The target was thiopurine S-methyltransferase from Pseudomonas syringae pv. tomato, an enzyme that methylates thiopurines. The site was a mixed surface of helices, strands and connecting loops, and the binder was a 120-residue nanobody.

Target sequence: MHADFWQQRWRAGQIGFHQAQVNQDLQQYWPRLGLAPEARVLVPLCGKSQDMSWLIGQGCHVVGAELSETAVESYFSEHGVQPQITRQGDFSVYAAPGIEIWCGDFFALTSQDIGHCTAFYDRAALIALPADLRERYVQQLEALMPRECNGLLITLDYDQSRLEGPPFSVPPTWLQAFVSGNWNITKVGEHDALHSSPKALKAGVERLDEQVYVLARKLR

Starting nanobody sequence: DVQLVESGGGLVQAGGSLRLSCAASGFTLGDGLTYWGRQAPGKGREWVSFIYPDGDYKAYASSVKGRFTISRDNAKNTLYLQMNNLKPEDTALYYCAKLFYSGGRLRYSWGQGTQVTVSS

In silico complex, binder last:
């Protein structure tokens, strides 16, 4: 995560980074999910990510989850139409054509709240969580998703002892241990992100890989 | 030449009905997400209802749910908004829009709009 925008963008604030570009791995690998154009797509811990706008442009209906009201409002300030804001329990739900963002605690969502989302997109969600929350996050994601679903997951793999998170390292061994029990995991992409991460280079990290996975739910 | 032309607005008494039409030319309306929006005097634009290419997938703003119905006729390349039980707060310029992704961002193509005025 920090690889692309370390020193200068960090000082300009996280908002500028999130507004800059749609993730290239999303654009390249999303078609691998083979989804219908109108698929509902869960985007956990979505922030103000412009990846959601790209997904809307693909014909998807985006269901975002984000705790920060400031981040949600920032996303909609660029949307070109005012969201409708309603209350659903402890959530403020921000809805506009193509998107709804549930502003509140991701761990409090239910499948009844978000409806039938046949896909998820995880970038900067799993790797943002400290170790004690990652397993709980996976369990929550499983509780929210229907029996037949797919997802795109983007992770970082590096020596966590060299660099404190967030973002954290989530290596393939972690995915095998905690995710592969309920999901078929296919690596579809990998690229070296070390030399675009000044923070990692300064910390002496020798390898920093961004890894892209397609997940398909095991239910049978 | 993408063009969206709204019609069917007018002056109506509270409790009345109107049916708005949005004729599209230069593109196929039913191959993407389309919607009705409105802008009341002194207020920003707000969405009213949207519909996906799967015509059963539609949504409504809470202020109009149960009173307004969006529909699409693909043969006529036309979007409709049936507005029932109209209220003075429904007074606005109503426009249709198509959402598309271009140049790294979401963009909207709007028509000029049709005025709806609801008297008490």
């Amino acid at each position: 995560m920090h690889a692309d925008f370390w020193q200068q963008r960090w000082r300009a604030g996280q908002i500028g980074f999130h507004q800059a570009q749609v993730n290239q791995d999303l654009q390249q690998y999303w078609p691998r999910l083979g989804l219908a154009p109108e698929a509902r797509v869960l985007v956990p811990l979505c922030g103000k990510s412009q990846d959601m706008s790209w997904l809307i442009g693909q014909g998807c209906h985006v269901v975002g989850a984000e705790l920060s009201e400031t981040a949600v409002e920032s996303y909609f300030s660029e949307h070109g139409v005012q969201p409708q804001i309603t209350r659903q329990g402890d959530f403020s739900v921000y809805a506009a054509p193509g998107i709804e963002i549930w502003c509140g605690d991701f761990f409090a969502l239910t499948s009844q709240d978000i409806g039938h989302c046949t896909a998820f997109y995880d970038r900067a969600a799993l790797i943002a969580l400290p170790a004690d929350l990652r397993e709980r996050y996976v369990q929550q994601l499983e509780a929210l998703m229907p029996r037949e679903c797919n997802g795109l997951l983007i992770t970082l793999d590096y020596d966590q002892s060299r660099l404190e998170g967030p973002p954290f390292s989530v290596p393939p061994t972690w995915l095998q241990a905690f995710v592969s029990g309920n999901w078929n995991i296919t690596k579809v992409g990998e690229h070296d992100a070390l030399h675009s991460s000044p923070k990692a280079l300064k910390a002496g990290v020798e390898r920093l890989d961004e890894q892209v996975y397609v997940l398909a739910r095991k239910l049978r | 030449d993408v063009q969206l032309v709204e019609s069917g607005g007018g002056l109506v008494q509270a409790g009345g009905s109107l049916r708005l039409s949005c004729a599209a030319s230069g593109f196929t309306l039913g191959d993407g997400l389309t919607y009705w929006g409105r802008q009341a005097p002194g207020k920003g634009r707000e969405w009213v209802s949207f519909i996906y290419p799967d015509g059963d997938y539609k949504a409504y703003a809470s202020s109009v749910k149960g009173r307004f119905t969006i529909s699409r006729d693909n043969a006529k390349n036309t979007l409709y908004l049936q507005m029932n039980n109209l209220k003075p707060e429904d007074t606005a310029l109503y426009y249709c829009a198509k959402l598309f992704y271009s140049g790294g961002r979401l963009r909207y193509s709007w028509g000029q709009g049709t005025q709806v005025t609801v008297s008490s």

Residues are numbered sequentially along each chain, without an antibody numbering scheme. All structures and binding effects here came from computation rather than experiment.

At the start, the nanobody's Leu33, Tyr35, Trp47 and Phe50 gathered around target Pro97. CDR2 met the target's loop residue Glu38 and nearby Arg40 and His61, while CDR3 lay against the helices carrying target Ser53, Trp54, Ile56 and His79. Each variant was made from the best design so far and compared with it, and all substitutions were in the nanobody.

## Variant 1: D54N + S102E

D54N + S102E left predicted binding about the same. In CDR2, Asn54 kept the hydrogen bond from its backbone to target Glu38 but no longer packed against that residue. Removing a negative charge beside the glutamate brought no evident gain in this pairing. Position 102 in CDR3 had no stable contact before or after.

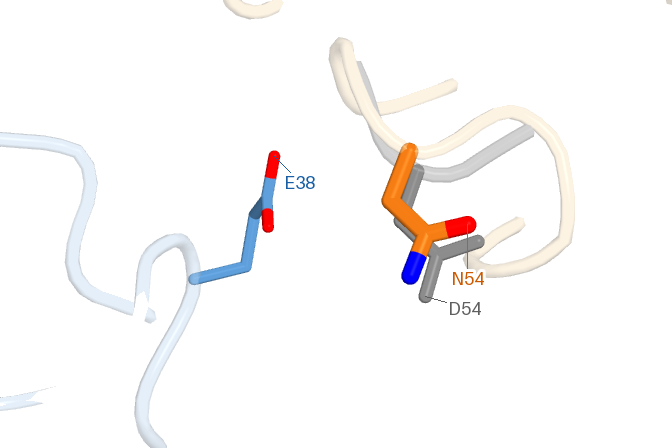
D54N beside target Glu38, with the old side chain in gray, the new one in orange and the target in blue. Here and below, any dashes link polar atoms that lie close in one sampled model; a bond that most other predictions lack is treated as absent in the text.

## Variant 2: Y52S + P53Q + D54R + Y57R

The CDR2 substitutions Y52S + P53Q + D54R + Y57R were predicted to impair binding. Tyr52 and Tyr57 had each packed against and hydrogen-bonded to target His61. Ser52 only grazed target Glu38, Arg57 bonded to the Glu38 backbone, and the nanobody's Phe50 also left His61. Losing the hold on the histidine may have outweighed the new loop contacts.

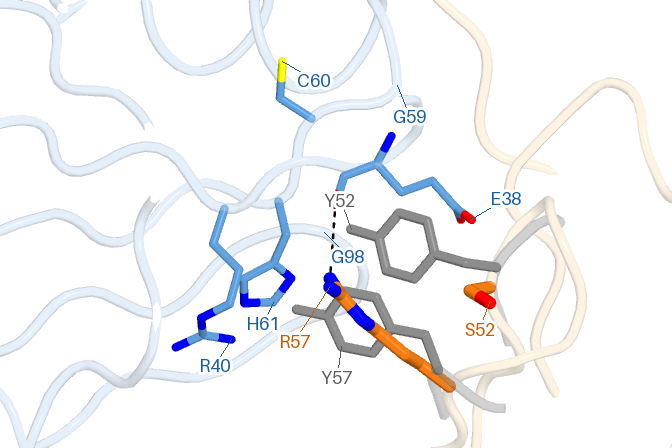
Y57R and Y52S with target Glu38, Arg40 and His61.

## Variant 3: Y52N

With Y52N alone, predicted binding was much weaker. The nanobody could not be placed reliably on the target, so there were no new contacts to inspect. Asparagine is shorter than tyrosine and has no ring, which suggests that the starting design depended on Tyr52 reaching target Glu38 and His61.

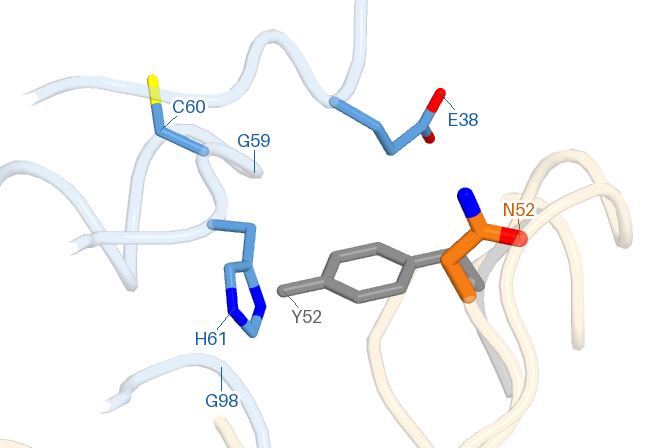
Y52N with target Glu38, His61 and Gly98.

## Variant 4: P53R + D54R

P53R + D54R made no appreciable difference to predicted binding. Both arginines packed against target Pro37 as well as Glu38, and Arg53 formed a salt bridge with the glutamate. Elsewhere, packing was lost on target Arg40, Ile56 and His61, possibly offsetting the charge pairing. The starting design remained the best so far.

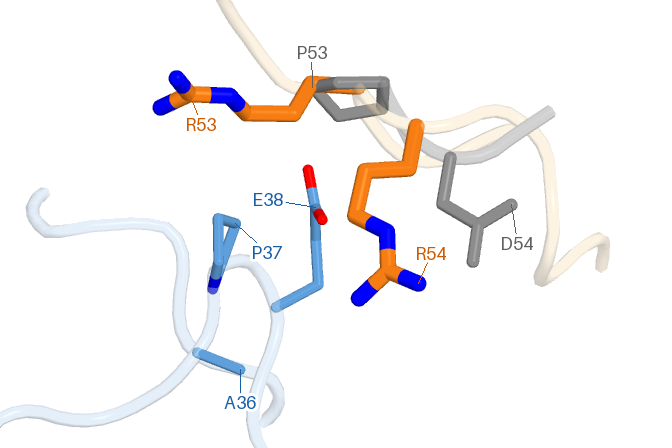
D54R and P53R beside target Ala36, Pro37 and Glu38.

## Variant 5: G32F + D54R + D56L + Y108N

Predicted binding was stronger with G32F + D54R + D56L + Y108N, which became the best design so far. Arg54 kept the backbone hydrogen bond to target Glu38 and added packing on Pro37, while Leu56 brushed Glu38. Phe32 in CDR1 made no stable contact, and Asn108 in CDR3 gave up the tyrosine's hydrogen bonds to target His79.

Removing both aspartates near Glu38 may have eased charge repulsion. No single substitution could be credited, however, and D54R had already appeared in variants that brought no gain.

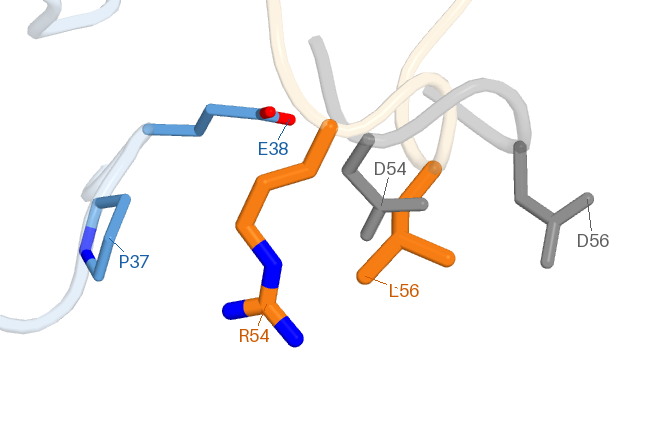
D54R and D56L beside target Pro37 and Glu38.

## Variant 6: Y57R

Y57R was predicted to improve binding and was carried forward. Tyr57 had hydrogen-bonded to target Arg40 and rested against His61. Arg57 packed against Glu38 and Arg40, with its backbone bonding to Glu38 and its side chain to the Glu38 backbone. This closer engagement of the target loop apparently outweighed the cost of placing a positive charge near Arg40.

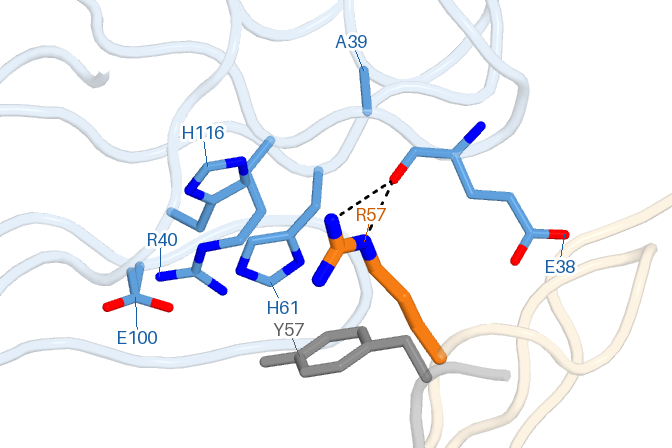
Y57R with target Glu38, Ala39, Arg40 and His61.

## Variant 7: R54N

Predicted binding was essentially unchanged by R54N. Asn54 lost the packing on target Pro37 but kept the backbone bond to Glu38 and added one from its side chain. The nanobody's Leu56 and Arg57 lost their own backbone bonds to that glutamate. The even trade suggested that position 54 did not need a positive charge.

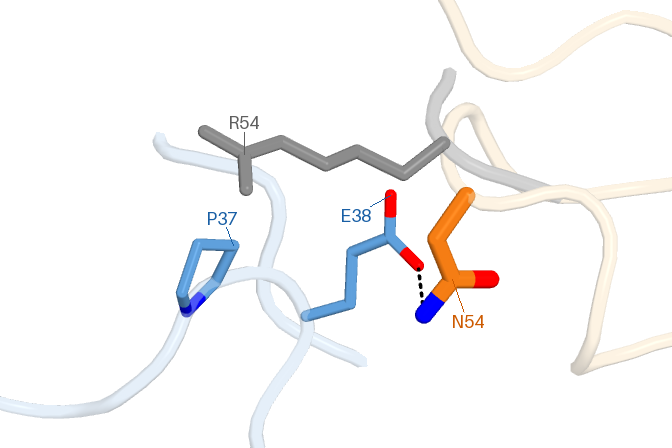
R54N next to target Pro37 and Glu38.

## Variant 8: P53K + R54N + L56D + N108D

P53K + R54N + L56D + N108D gave weaker predicted binding. Lys53 and Asn54 both engaged target Glu38, but Asp56 lost the leucine's packing and backbone bond there, and Asp108 lost a faint contact with target His79 and Gly80. Since R54N alone had been neutral, the other substitutions were likelier causes, perhaps including the return of an acid near Glu38.

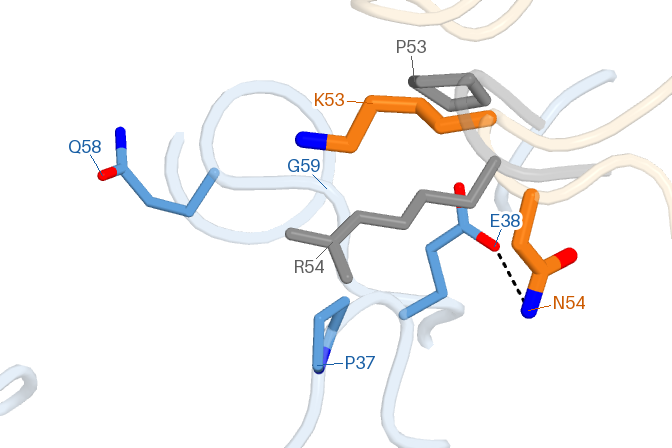
R54N and P53K with target Pro37, Glu38, Gln58 and Gly59.

## Variant 9: R54H + R57E

With R54H + R57E, predicted binding stayed level. His54 preserved the contacts with target Pro37 and Glu38 and added a side-chain hydrogen bond to the latter. Glu57 turned the like-charge pairing with target Arg40 into a salt bridge, but lost its packing on Glu38 and the bond to that residue's backbone. These changes may have cancelled, and neither substitution was kept.

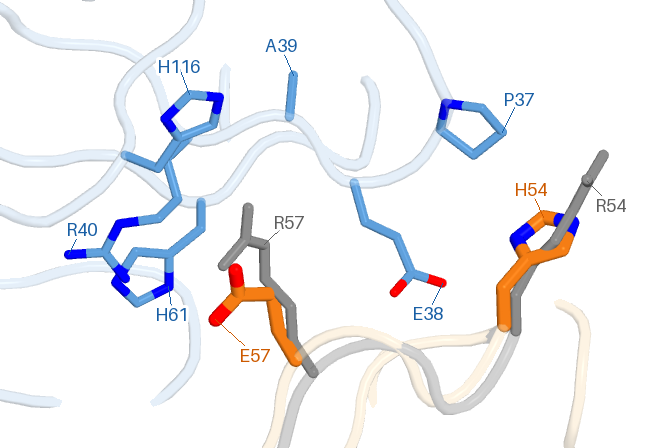
R57E and R54H with target Pro37, Glu38, Arg40 and His61.

## Variant 10: Y52S + F100W

Y52S + F100W strengthened predicted binding and became the best design so far. Ser52 exchanged the tyrosine's packing and its bond to target His61 for a hydrogen bond to Glu38, while the nanobody's Arg57 came to rest against His61. Position 100 in CDR3 had no stable target contact with either ring.

Y52S had been part of the weaker variant 2, where Arg57 did not take over the His61 contact, so its effect may have depended on its neighbours. The gain could not be divided between the two substitutions.

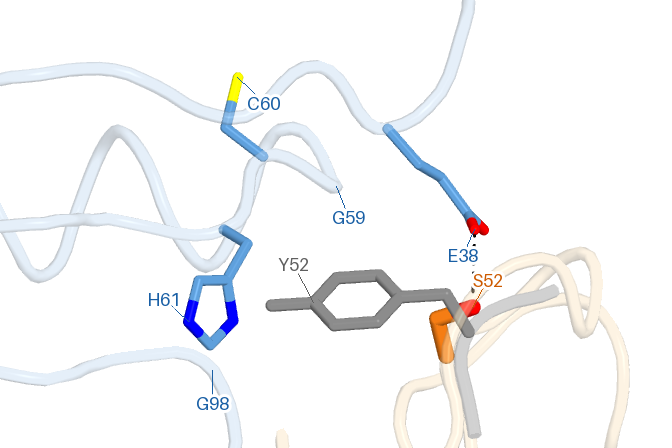
Y52S with target Glu38, His61 and Gly98.

## Variant 11: S52H

S52H had little effect on predicted binding. His52 replaced the serine's bond to target Glu38 with tyrosine-like contacts, packing against Glu38 and His61 and hydrogen-bonding to the histidine. In this setting a small hydroxyl and a polar ring seemed to serve similarly, and Ser52 stayed.

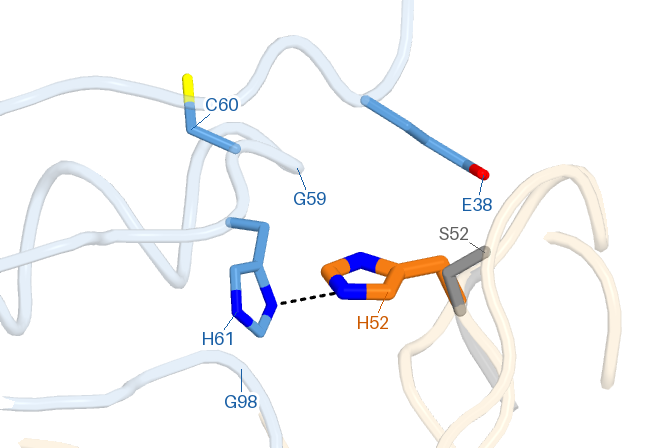
S52H near target Glu38, Gly59, Cys60 and His61.

## Variant 12: P53H + G55R

P53H + G55R was predicted to impair binding. His53 gained a backbone hydrogen bond to target Glu38, but the nanobody's Leu56 lost its own, and Arg55 only skimmed the glutamate, as glycine had. Proline and glycine often shape tight turns, so replacing them may have disturbed CDR2. The contacts alone did not explain the decline.

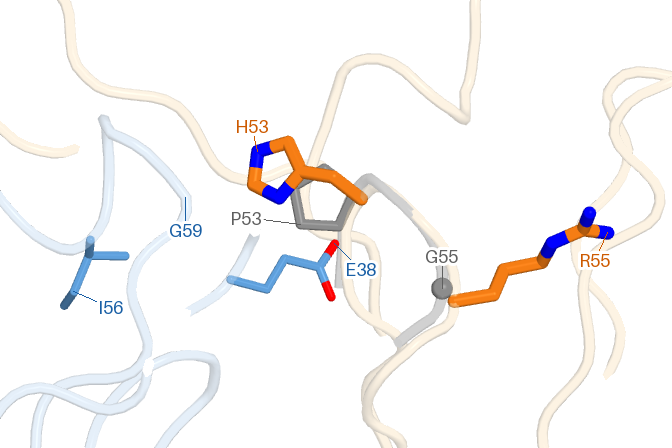
P53H and G55R with target Glu38, Ile56 and Gly59.

## Variant 13: L56G

Predicted binding held steady with L56G. Gly56 lost the packing against target Glu38 but retained the backbone hydrogen bond. The leucine side chain therefore seemed dispensable, consistent with the idea that avoiding an acid here mattered more than adding hydrophobic bulk. Leu56 was retained.

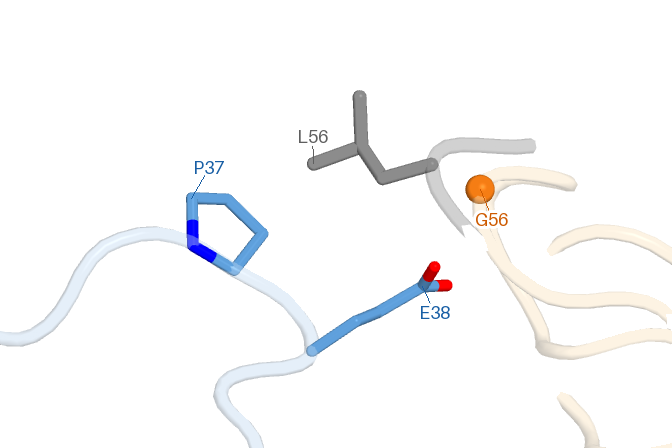
L56G beside target Pro37 and Glu38.

## Variant 14: Y35V + P53N + L56H + L106H

Y35V + P53N + L56H + L106H made predicted binding far weaker, and no reliable bound arrangement emerged. Tyr35 in CDR1 had packed against target Pro97, and Leu106 in CDR3 against target Ser53, Ile56 and His79. Shrinking the first and making the second polar could have damaged both patches, but the accompanying CDR2 changes near Glu38 left the cause uncertain.

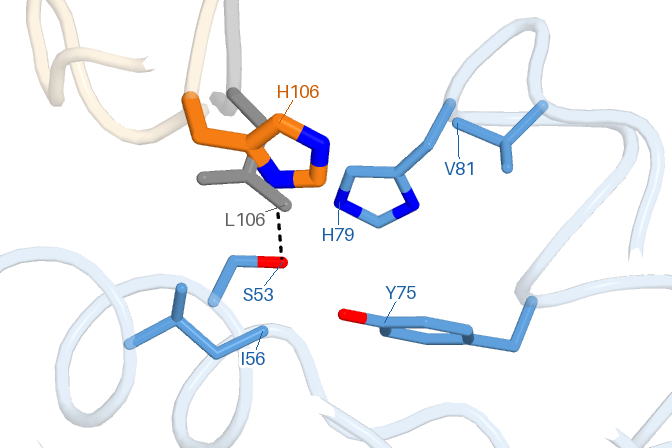
L106H with target Ser53, Ile56, Tyr75, His79 and Val81.

## Variant 15: R57N

R57N was predicted to be about neutral for binding and was not adopted. Like arginine, Asn57 hydrogen-bonded to the backbone of target Glu38 and packed against His61. Those contacts apparently required neither a long side chain nor a positive charge.

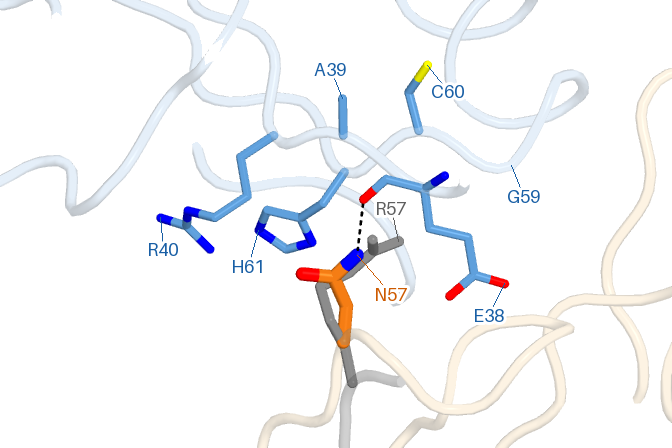
R57N with target Glu38, Arg40 and His61.

## Variant 16: L33M

After L33M, predicted binding was much as before, so Leu33 stayed. Methionine packed against target Pro97 just as leucine had, suggesting that this CDR1 position accepted either of these similarly sized hydrophobic side chains.

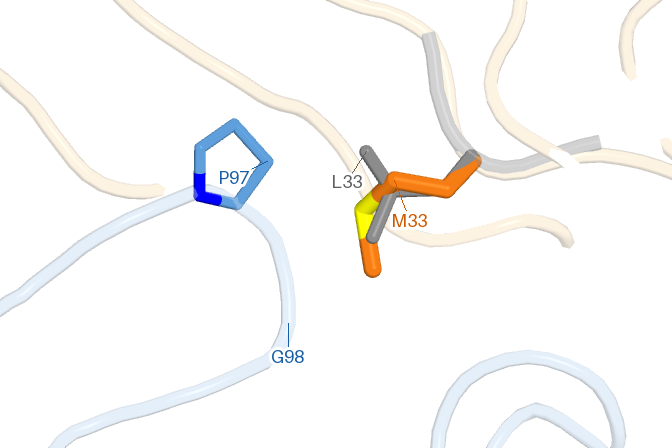
L33M beside target Pro97 and Gly98.

## Variant 17: Y101A

Y101A scarcely altered predicted binding and was not carried forward. Tyr101 in CDR3 had packed against target Val22, Ser53 and Trp54, whereas alanine made only glancing contacts with Ser53, Trp54 and Gly57. Either the ring contributed little, or gains elsewhere compensated, including a backbone hydrogen bond from the nanobody's Gly104 to target His79.

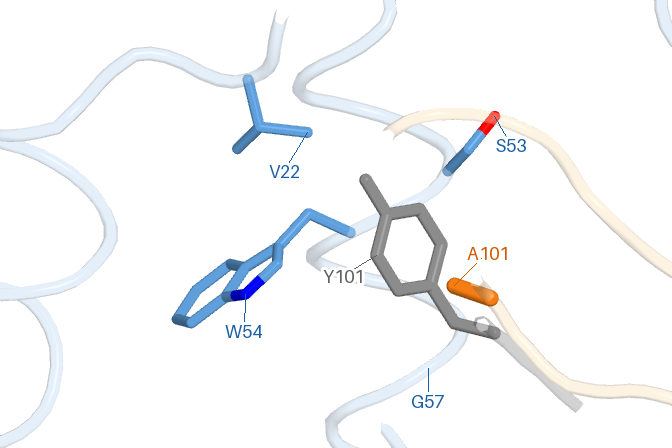
Y101A with target Val22, Ser53, Trp54 and Gly57.

## The final design and what the target favored

The best design overall was variant 10, carrying G32F + Y52S + D54R + D56L + Y57R + F100W + Y108N. Its predicted binding was much stronger than that of the starting nanobody, and its interface was modelled with confidence.

Final nanobody sequence: DVQLVESGGGLVQAGGSLRLSCAASGFTLGDFLTYWGRQAPGKGREWVSFISPRGLRKAYASSVKGRFTISRDNAKNTLYLQMNNLKPEDTALYYCAKLWYSGGRLRNSWGQGTQVTVSS

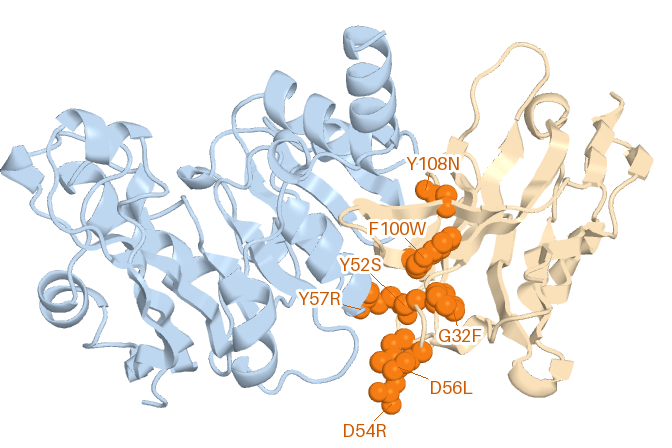
The final complex, with the target in pale blue, the nanobody in pale orange and the side chains that differ from the start as orange spheres.

The predictions favored a binder that kept hydrophobic and aromatic side chains around target Pro97, here Leu33, Tyr35, Trp47, Phe50 and Leu99. Framework Trp47 also bonded to the backbone of target Ala95, and Ser62 to Gln84. Within this group only position 33 was tested alone, and it accepted methionine. On the target's helices, the nanobody's Leu106 supplied nonpolar packing, while the ring at position 101 was dispensable.

Around target Glu38 and His61, the predictions favored hydrogen bonding and fit in CDR2, and variants with added salt bridges brought no net gain. Positions 54 and 56 bonded to Glu38 through their backbones and tolerated varied side chains: arginine, asparagine or histidine at 54, and leucine or glycine at 56. Position 57 suited a polar side chain able to reach the Glu38 backbone, such as arginine or asparagine. Position 52 accepted serine or histidine in the remodelled loop.

The predictions argued against asparagine at 52 in the original loop. Less firmly, because the evidence came from combined substitutions, they also disfavored an acid at 56, replacing Pro53 and Gly55 together, and changing Tyr35 and Leu106 along with CDR2.